The surface this binder covers is made of helices, a short loop and neighbouring β-strands, and it mixes charged and polar side chains with a few aromatic and aliphatic ones. It belongs to HpaR, the homoprotocatechuate degradation regulator from Kerstersia.

Target sequence: MSIITRPFLTLSLLQAREASMQFFRPSLNRNNLTEQQWRILRTLEQHGDMESHQLADLVCILKPSMTGILNRMERDGLVSKRKAEHDQRRIYVSITENGSNIYQRMTAEVEQNHNRLQQQFGKDKLDQLLALLDELKQVKP

The binder is a 69-residue miniprotein with two helices, and it starts as: DEEEKEKFIYLVEEYAERIARFLIKAIKAKKAGDKYLARRNLKHAKRVLRRLKKFIKEFEEEQREKEKQ

The two are predicted to dock like this:
């Protein structure tokens, strides 16, 4: 086995994620949202109501962590929860009008942050990176 | 000005695509017997339509203000 001199992919992705988040974190902080909460609002706004476990998978949040996050968001009036009509063990999550208004207010800030990242990194490079990330997400063990 | 109009058309198309997706989800939910989810998806489609109407109205007002200046 050779000496490992190449970067570890998962660490590189984590470091790149943290670097890119520096462009967005101030906007999140001003709106009193964590990144996880914003991912939830964005997903519900774009896709509508969905079951909580499906939502957790889509936003990359561990299912045990999701319960507490959703409870806080419901307390803050950002989402609402209801039990499924045919299975009381399943929970559906809906964005509220307040949550949707907060999401809409943030879209302009997020777009500005994206544009700054794009200017610093390069539009063509960002487009290529996003395409490769989409391909990587489809790779199976 | 022409670039601004092109961006407007692009955004209107994005709104229309979201409306269509919610309508399709409502149809699928109804076919699956989930009347509540069907109504929720229709509500989301109506919400997006309201925002599209507001976006168009704001763009038209901006164009009128530019013509006065």

Every structure and every change in binding described here comes from a computational model, and none is an experimental observation. Each step mutates the parent sequence, meaning the best design up to that point. Mutations always refer to the binder.

## Step 1: R18N, K25L and Y36E

R18N and K25L remove positive charges from the binder's first helix, while Y36E puts an acid in its second. The model cannot place the starting design reliably, so the old residues have no known partners. The trio is predicted to impair binding and is dropped. The variant's position is also uncertain, leaving no contacts to explain why.

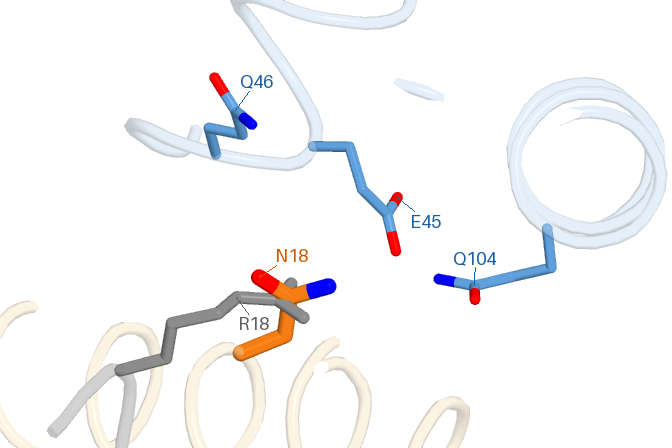
R18N near target E45, Q46 and Q104, with the old side chain in gray, the new one in orange and target residues in blue. Dashes in these pictures mark polar contacts in a single prediction; some don't hold up in repeat predictions, and the text doesn't count them.

## Step 2: H44G

H44G removes a side chain from the second helix, where contacts are still undefined. It is predicted to be damaging, and the histidine stays. No dependable complex emerges, though glycine's tendency to loosen helices could contribute.

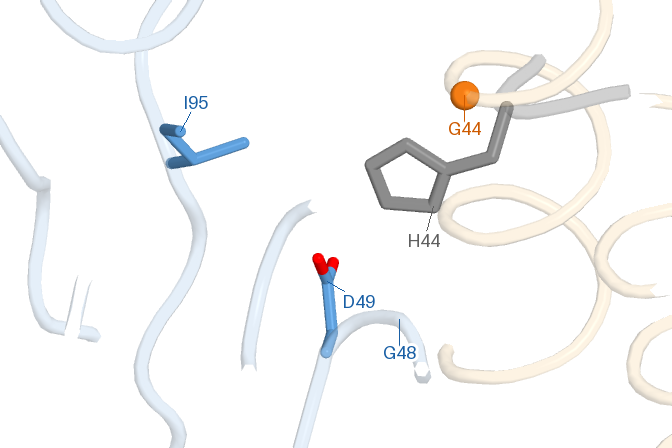
H44G beside target G48, D49 and I95.

## Step 3: F22E

In the first helix, F22E trades an aromatic ring with no established partner for a carboxylate. Binding is predicted to be impaired, so the parent sequence is unchanged. With the binder still unplaced, it is only a guess that this position dislikes charge.

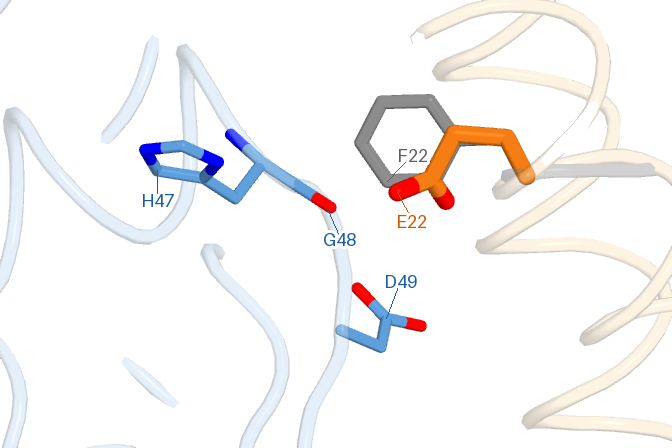
F22E with target H47, G48 and D49, the old binder overlaid on the new pose.

## Step 4: K54Q

K54Q neutralizes a second-helix lysine whose contacts are unknown. The mutation is predicted to be tolerated, with about the same result as the parent sequence, and is not kept. The glutamine finds no lasting partner, which suggests it lies outside the interface.

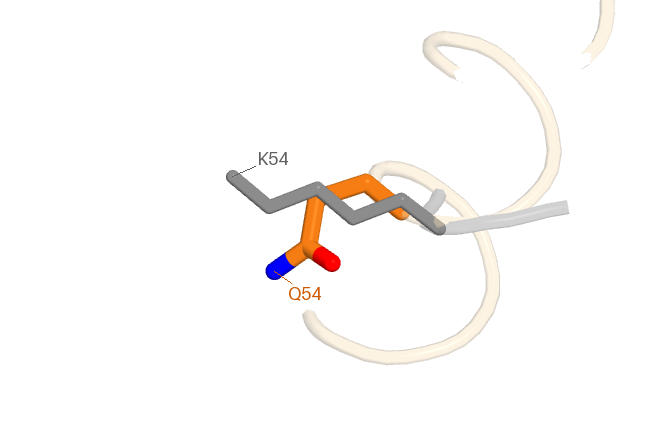
K54Q, with no target residue near enough to draw.

## Step 5: Y36W and R47M

Y36W enlarges an aromatic ring and R47M removes a charge, both at second-helix positions without assigned contacts. Together they are predicted to be damaging and are discarded. The docking remains too uncertain to say why.

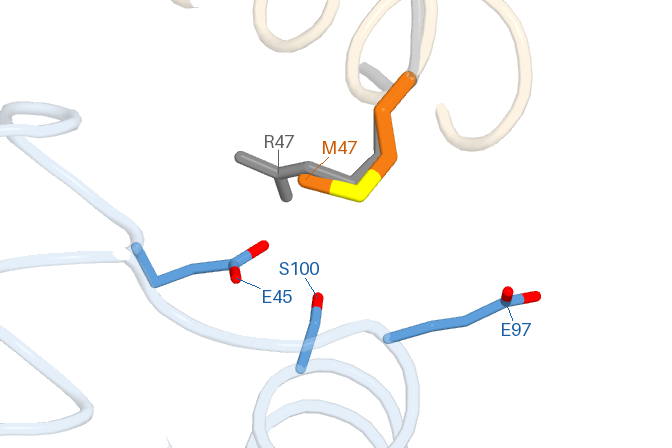
R47M near target E45, E97 and S100.

## Step 6: R18T, N41F and V48T

R18T shortens a side chain in the first helix, while N41F adds a ring and V48T a hydroxyl to the second. None of the old residues has a defined partner. This combination is predicted to improve binding and becomes the parent sequence.

The binder now has a credible position, with its F41 lying against the target's G48. Glycine has no side chain, so it leaves backbone exposed for a flat ring to cover. Neither threonine makes a consistent contact. F41 is therefore an appealing explanation, but the three mutations are not tested separately.

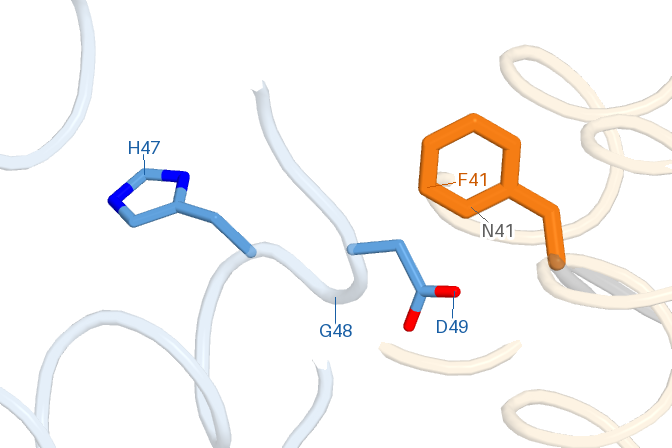
N41F alongside target H47, G48 and D49.

## Step 7: R51A

R51A truncates a second-helix arginine that forms a salt bridge with the target's E45, hydrogen-bonds to its S100 and rests against its Q104. Alanine is predicted to impair binding and is rejected. The model loses its clear placement of the binder, probably because a methyl group can neither reach these polar partners nor hydrogen-bond to them.

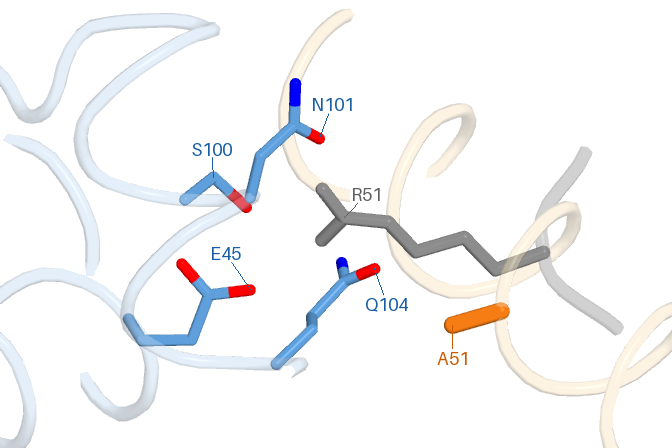
R51A facing target E45, S100, N101 and Q104.

## Step 8: Y36L

The binder's Y36, in the second helix, leans on the target's strand residue R82. Y36L keeps a hydrophobic side chain but removes the ring and hydroxyl. The change is predicted to be damaging, so tyrosine remains. The variant has no well-defined binding position. An aromatic face may suit arginine's flat, charged tip better than branched leucine does.

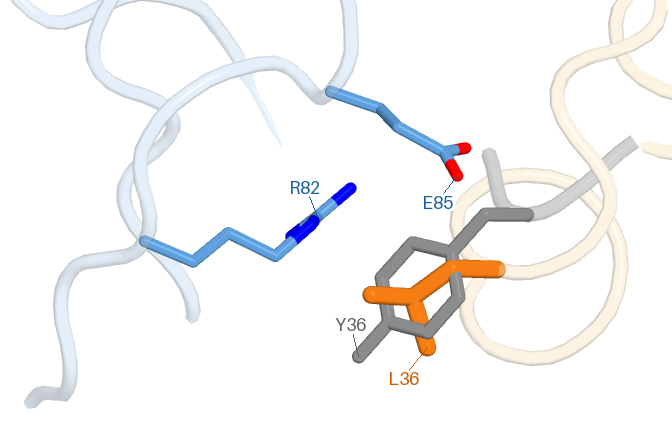
Y36L next to target R82 and E85.

## Step 9: R40K and R51G

In the second helix, R40K alters an arginine that lies along the target's D49 and forms a salt bridge with it, close to the like-charged target R82. R51G removes the side chain that meets target E45, S100 and Q104.

The pair is predicted to impair binding severely and is not kept. The docking becomes unreliable. Step 7 already shows a cost for truncating position 51, and glycine may also weaken the helix, so the effect of lysine itself is unknown.

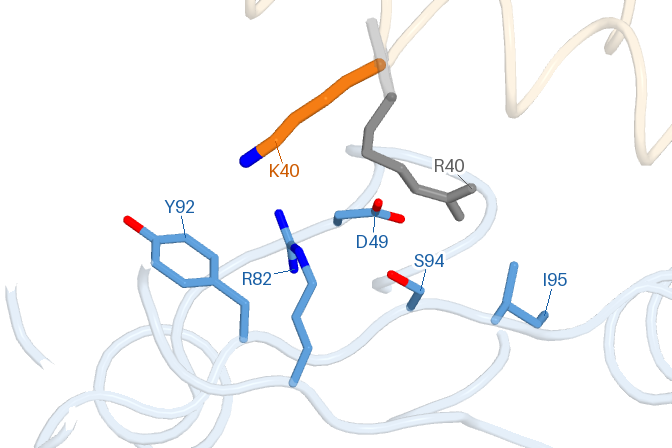
R40K among target D49, R82, Y92, S94 and I95.

## Step 10: L37A and F41M

L37A shrinks the leucine that touches the target's Y92, and F41M replaces the ring over the target's G48 with a flexible chain. The predicted damage is large, and both original residues stay. The model no longer settles on a complex. These positions sit one turn apart on the second helix and plausibly form a shared hydrophobic patch, though the loss cannot be divided between them.

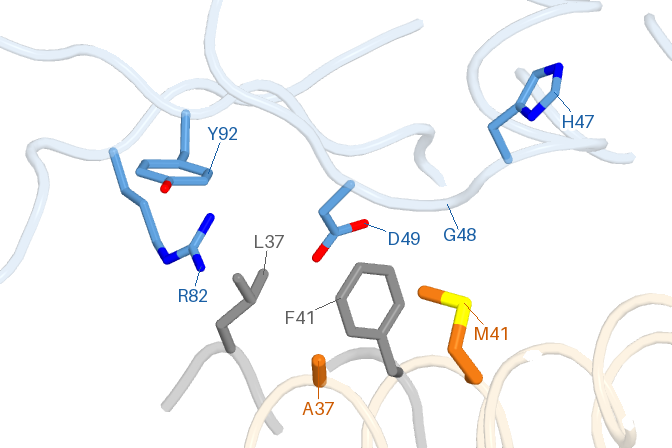
F41M and L37A with target H47, G48, D49, R82 and Y92.

## Step 11: H44N

The binder's H44 now sits against the target's G48 and hydrogen-bonds to its D49. H44N substitutes a smaller polar group. It is predicted to be tolerated, without a clear gain, and the parent sequence stands. Asparagine only grazes the two target residues, so those histidine contacts seem dispensable. The cost of glycine in step 2 may have more to do with the helix.

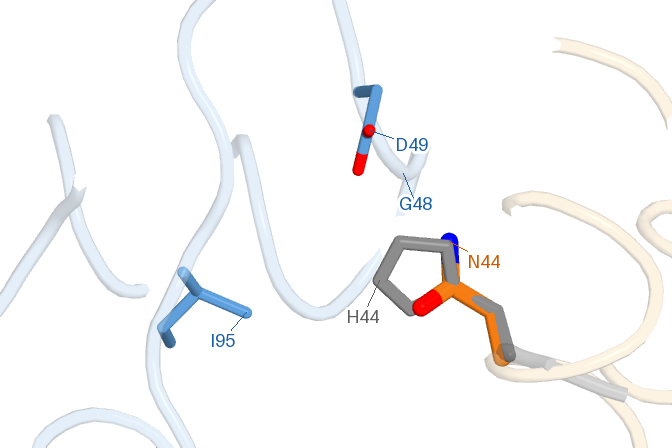
H44N near target G48, D49 and I95.

## Step 12: G33Q, D34E and R47Y

G33Q and D34E alter the loop between the binder's helices, where G33 brushes the target's H86 and D34 lies near the like-charged target E85. R47Y replaces a second-helix arginine that forms a salt bridge with the target's E45.

The set is predicted to impair binding and is dropped. The binder's placement becomes doubtful. Losing the salt bridge is one possible cause, and restricting the loop by replacing its glycine is another.

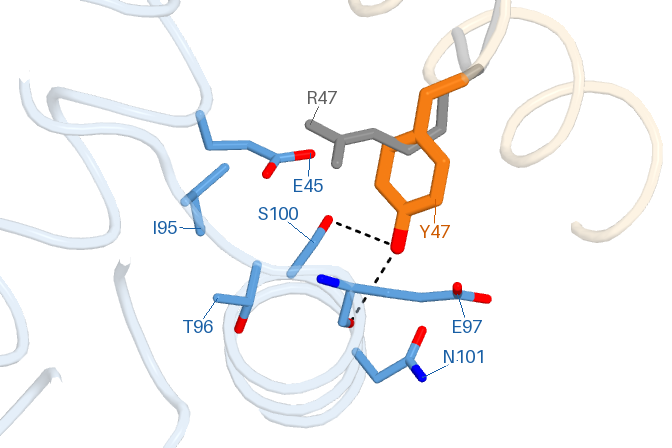
R47Y near target E45, I95, T96, E97, S100 and N101.

## Step 13: F22L

F22L puts a smaller hydrophobic residue in the first helix, where the ring presses against the target's H47 and G48. This mutation is predicted to be strongly advantageous and joins the parent sequence.

Leucine makes only light contact with those residues, but its neighbours gain. The binder's T18 now meets target Q46, and its R21 hydrogen-bonds to the backbone of Q46 and lies against target H47. Meanwhile, binder H44 lets go of target G48 and D49. The bulky ring may have been holding the first helix away from the surface. Given the result for glutamate in step 3, this position seems to prefer a moderately sized, uncharged side chain.

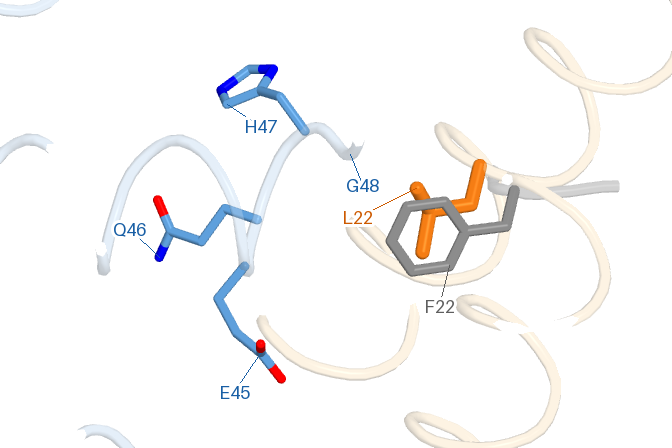
F22L beside target E45, Q46, H47 and G48.

## Step 14: L37R

The binder's L37 now touches both D49 and Y92 of the target. L37R brings in a long, positively charged side chain. The prediction is that it impairs binding, so leucine is retained. Arginine still reaches Y92, but it loses the D49 contact and comes close to the target's R82. That repulsion likely outweighs any relief from binder D34 no longer sitting near target E85.

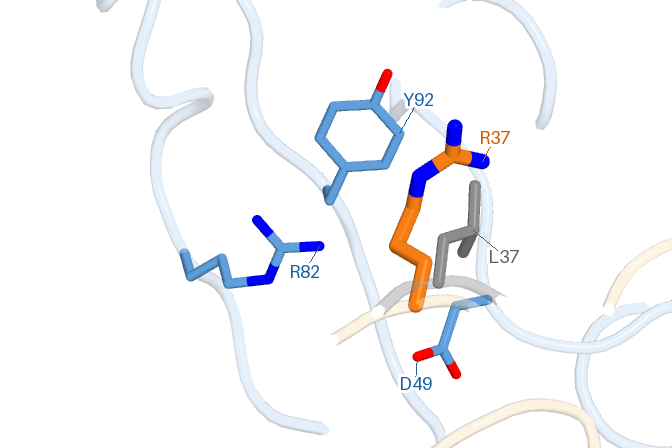
L37R with target D49, R82 and Y92.

## Step 15: E14S and L37N

E14S shortens a first-helix glutamate that just reaches the target's Q46. L37N makes the residue against target D49 and Y92 polar. The pair is predicted to be highly damaging and is discarded, with the complex no longer modelled reliably. Every tested replacement of L37 has fared worse, which points to a need for its hydrophobic bulk, although E14S could share the blame here.

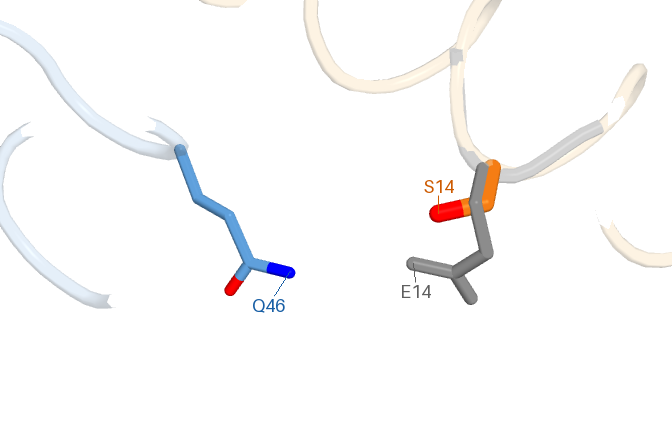
E14S near target Q46, with the two designs superimposed.

## Step 16: K7I and R51H

K7I changes a first-helix lysine that lies against the target's E111. R51H changes the arginine that engages target E45, S100 and Q104. Binding is predicted to improve, and both mutations are carried forward.

The binder's I7 touches target E111 and Q112, while its Y10 gains contact with target E111 and its L11 with target T107 and A108. Isoleucine may help the first helix settle along this target helix. Binder H51 gives up the salt bridge but rests on target Q104 and hydrogen-bonds to it, which alanine and glycine side chains cannot do. Arginine thus appears replaceable here, though neither mutation can claim the gain alone.

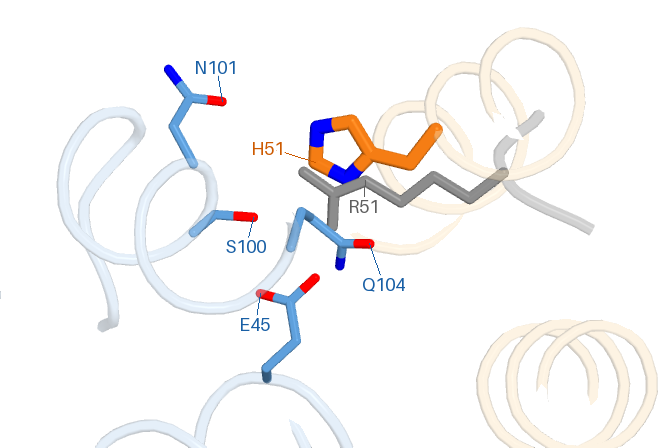
R51H facing target E45, S100, N101 and Q104.

## Step 17: Y10V and Y15K

Y10V and Y15K replace two first-helix tyrosines. Y10 lies against the target's E111, while Y15 touches the target's Q104 and hydrogen-bonds to it. The double mutation is predicted to be advantageous and becomes the parent sequence.

Valine keeps the E111 contact and lysine keeps a hydrogen bond to Q104, although the binder's H51 loses its own hydrogen bond to that residue. Neither ring seems necessary, but the contacts do not explain the improvement or show which mutation supplies it.

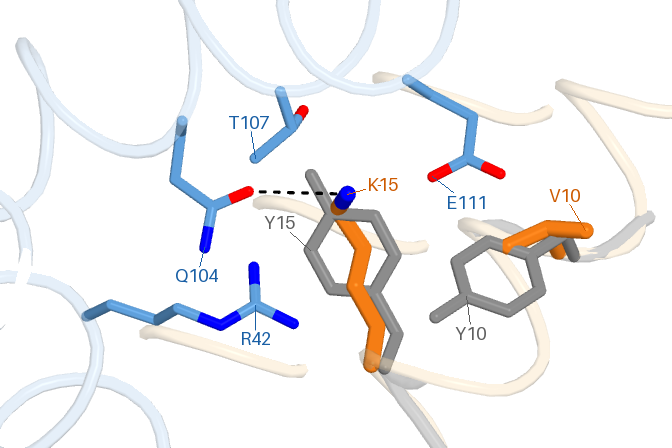
Y15K and Y10V with target R42, Q104, T107 and E111.

## The resulting design

The best design comes from step 17 and carries K7I, Y10V, Y15K, R18T, F22L, N41F, V48T and R51H. It is predicted to bind far better than the starting design, and its interface is modelled with confidence.

Final sequence: DEEEKEIFIVLVEEKAETIARLLIKAIKAKKAGDKYLARRFLKHAKRTLRHLKKFIKEFEEEQREKEKQ

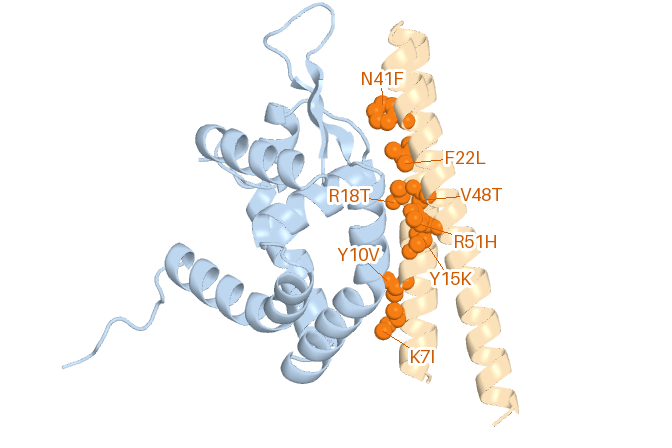
The whole final complex, with the target in pale blue, the binder in pale orange and side chains that differ from the start as orange spheres.

## What this target wants from a binder

Along the binder's first helix, the predictions favor aliphatic side chains at positions 7, 10 and 11, covering target T107, A108, E111 and Q112. Polar residues flank them: binder E3 hydrogen-bonds to target N115, E14 to target Q46 and Y103, and K15 to target Q104. Further along, binder T18 meets target Q46, and binder R21 and K25 reach the backbone of target Q46 and H47. Leucine at position 22 gives the clearest predicted gain from a single mutation.

On the second helix, the favored pattern is tyrosine at 36 against target R82, leucine at 37 against target Y92, and phenylalanine at 41 over target G48 and D49. Binder R40, R47 and R50 pair with the target's D49, E45 and E97 respectively, though none is tested alone. Position 51 appears to need a side chain that can reach and hydrogen-bond near target S100 and Q104. Position 44, which finishes against target E45, accepts histidine or asparagine in the design where they are compared.

The predictions argue against a bulky ring or an acid at position 22, leucine at 36, and a small or polar residue at 37, particularly a positive charge that approaches target R82. They also disfavor glycine at 44 and cutting away the side chain at 51.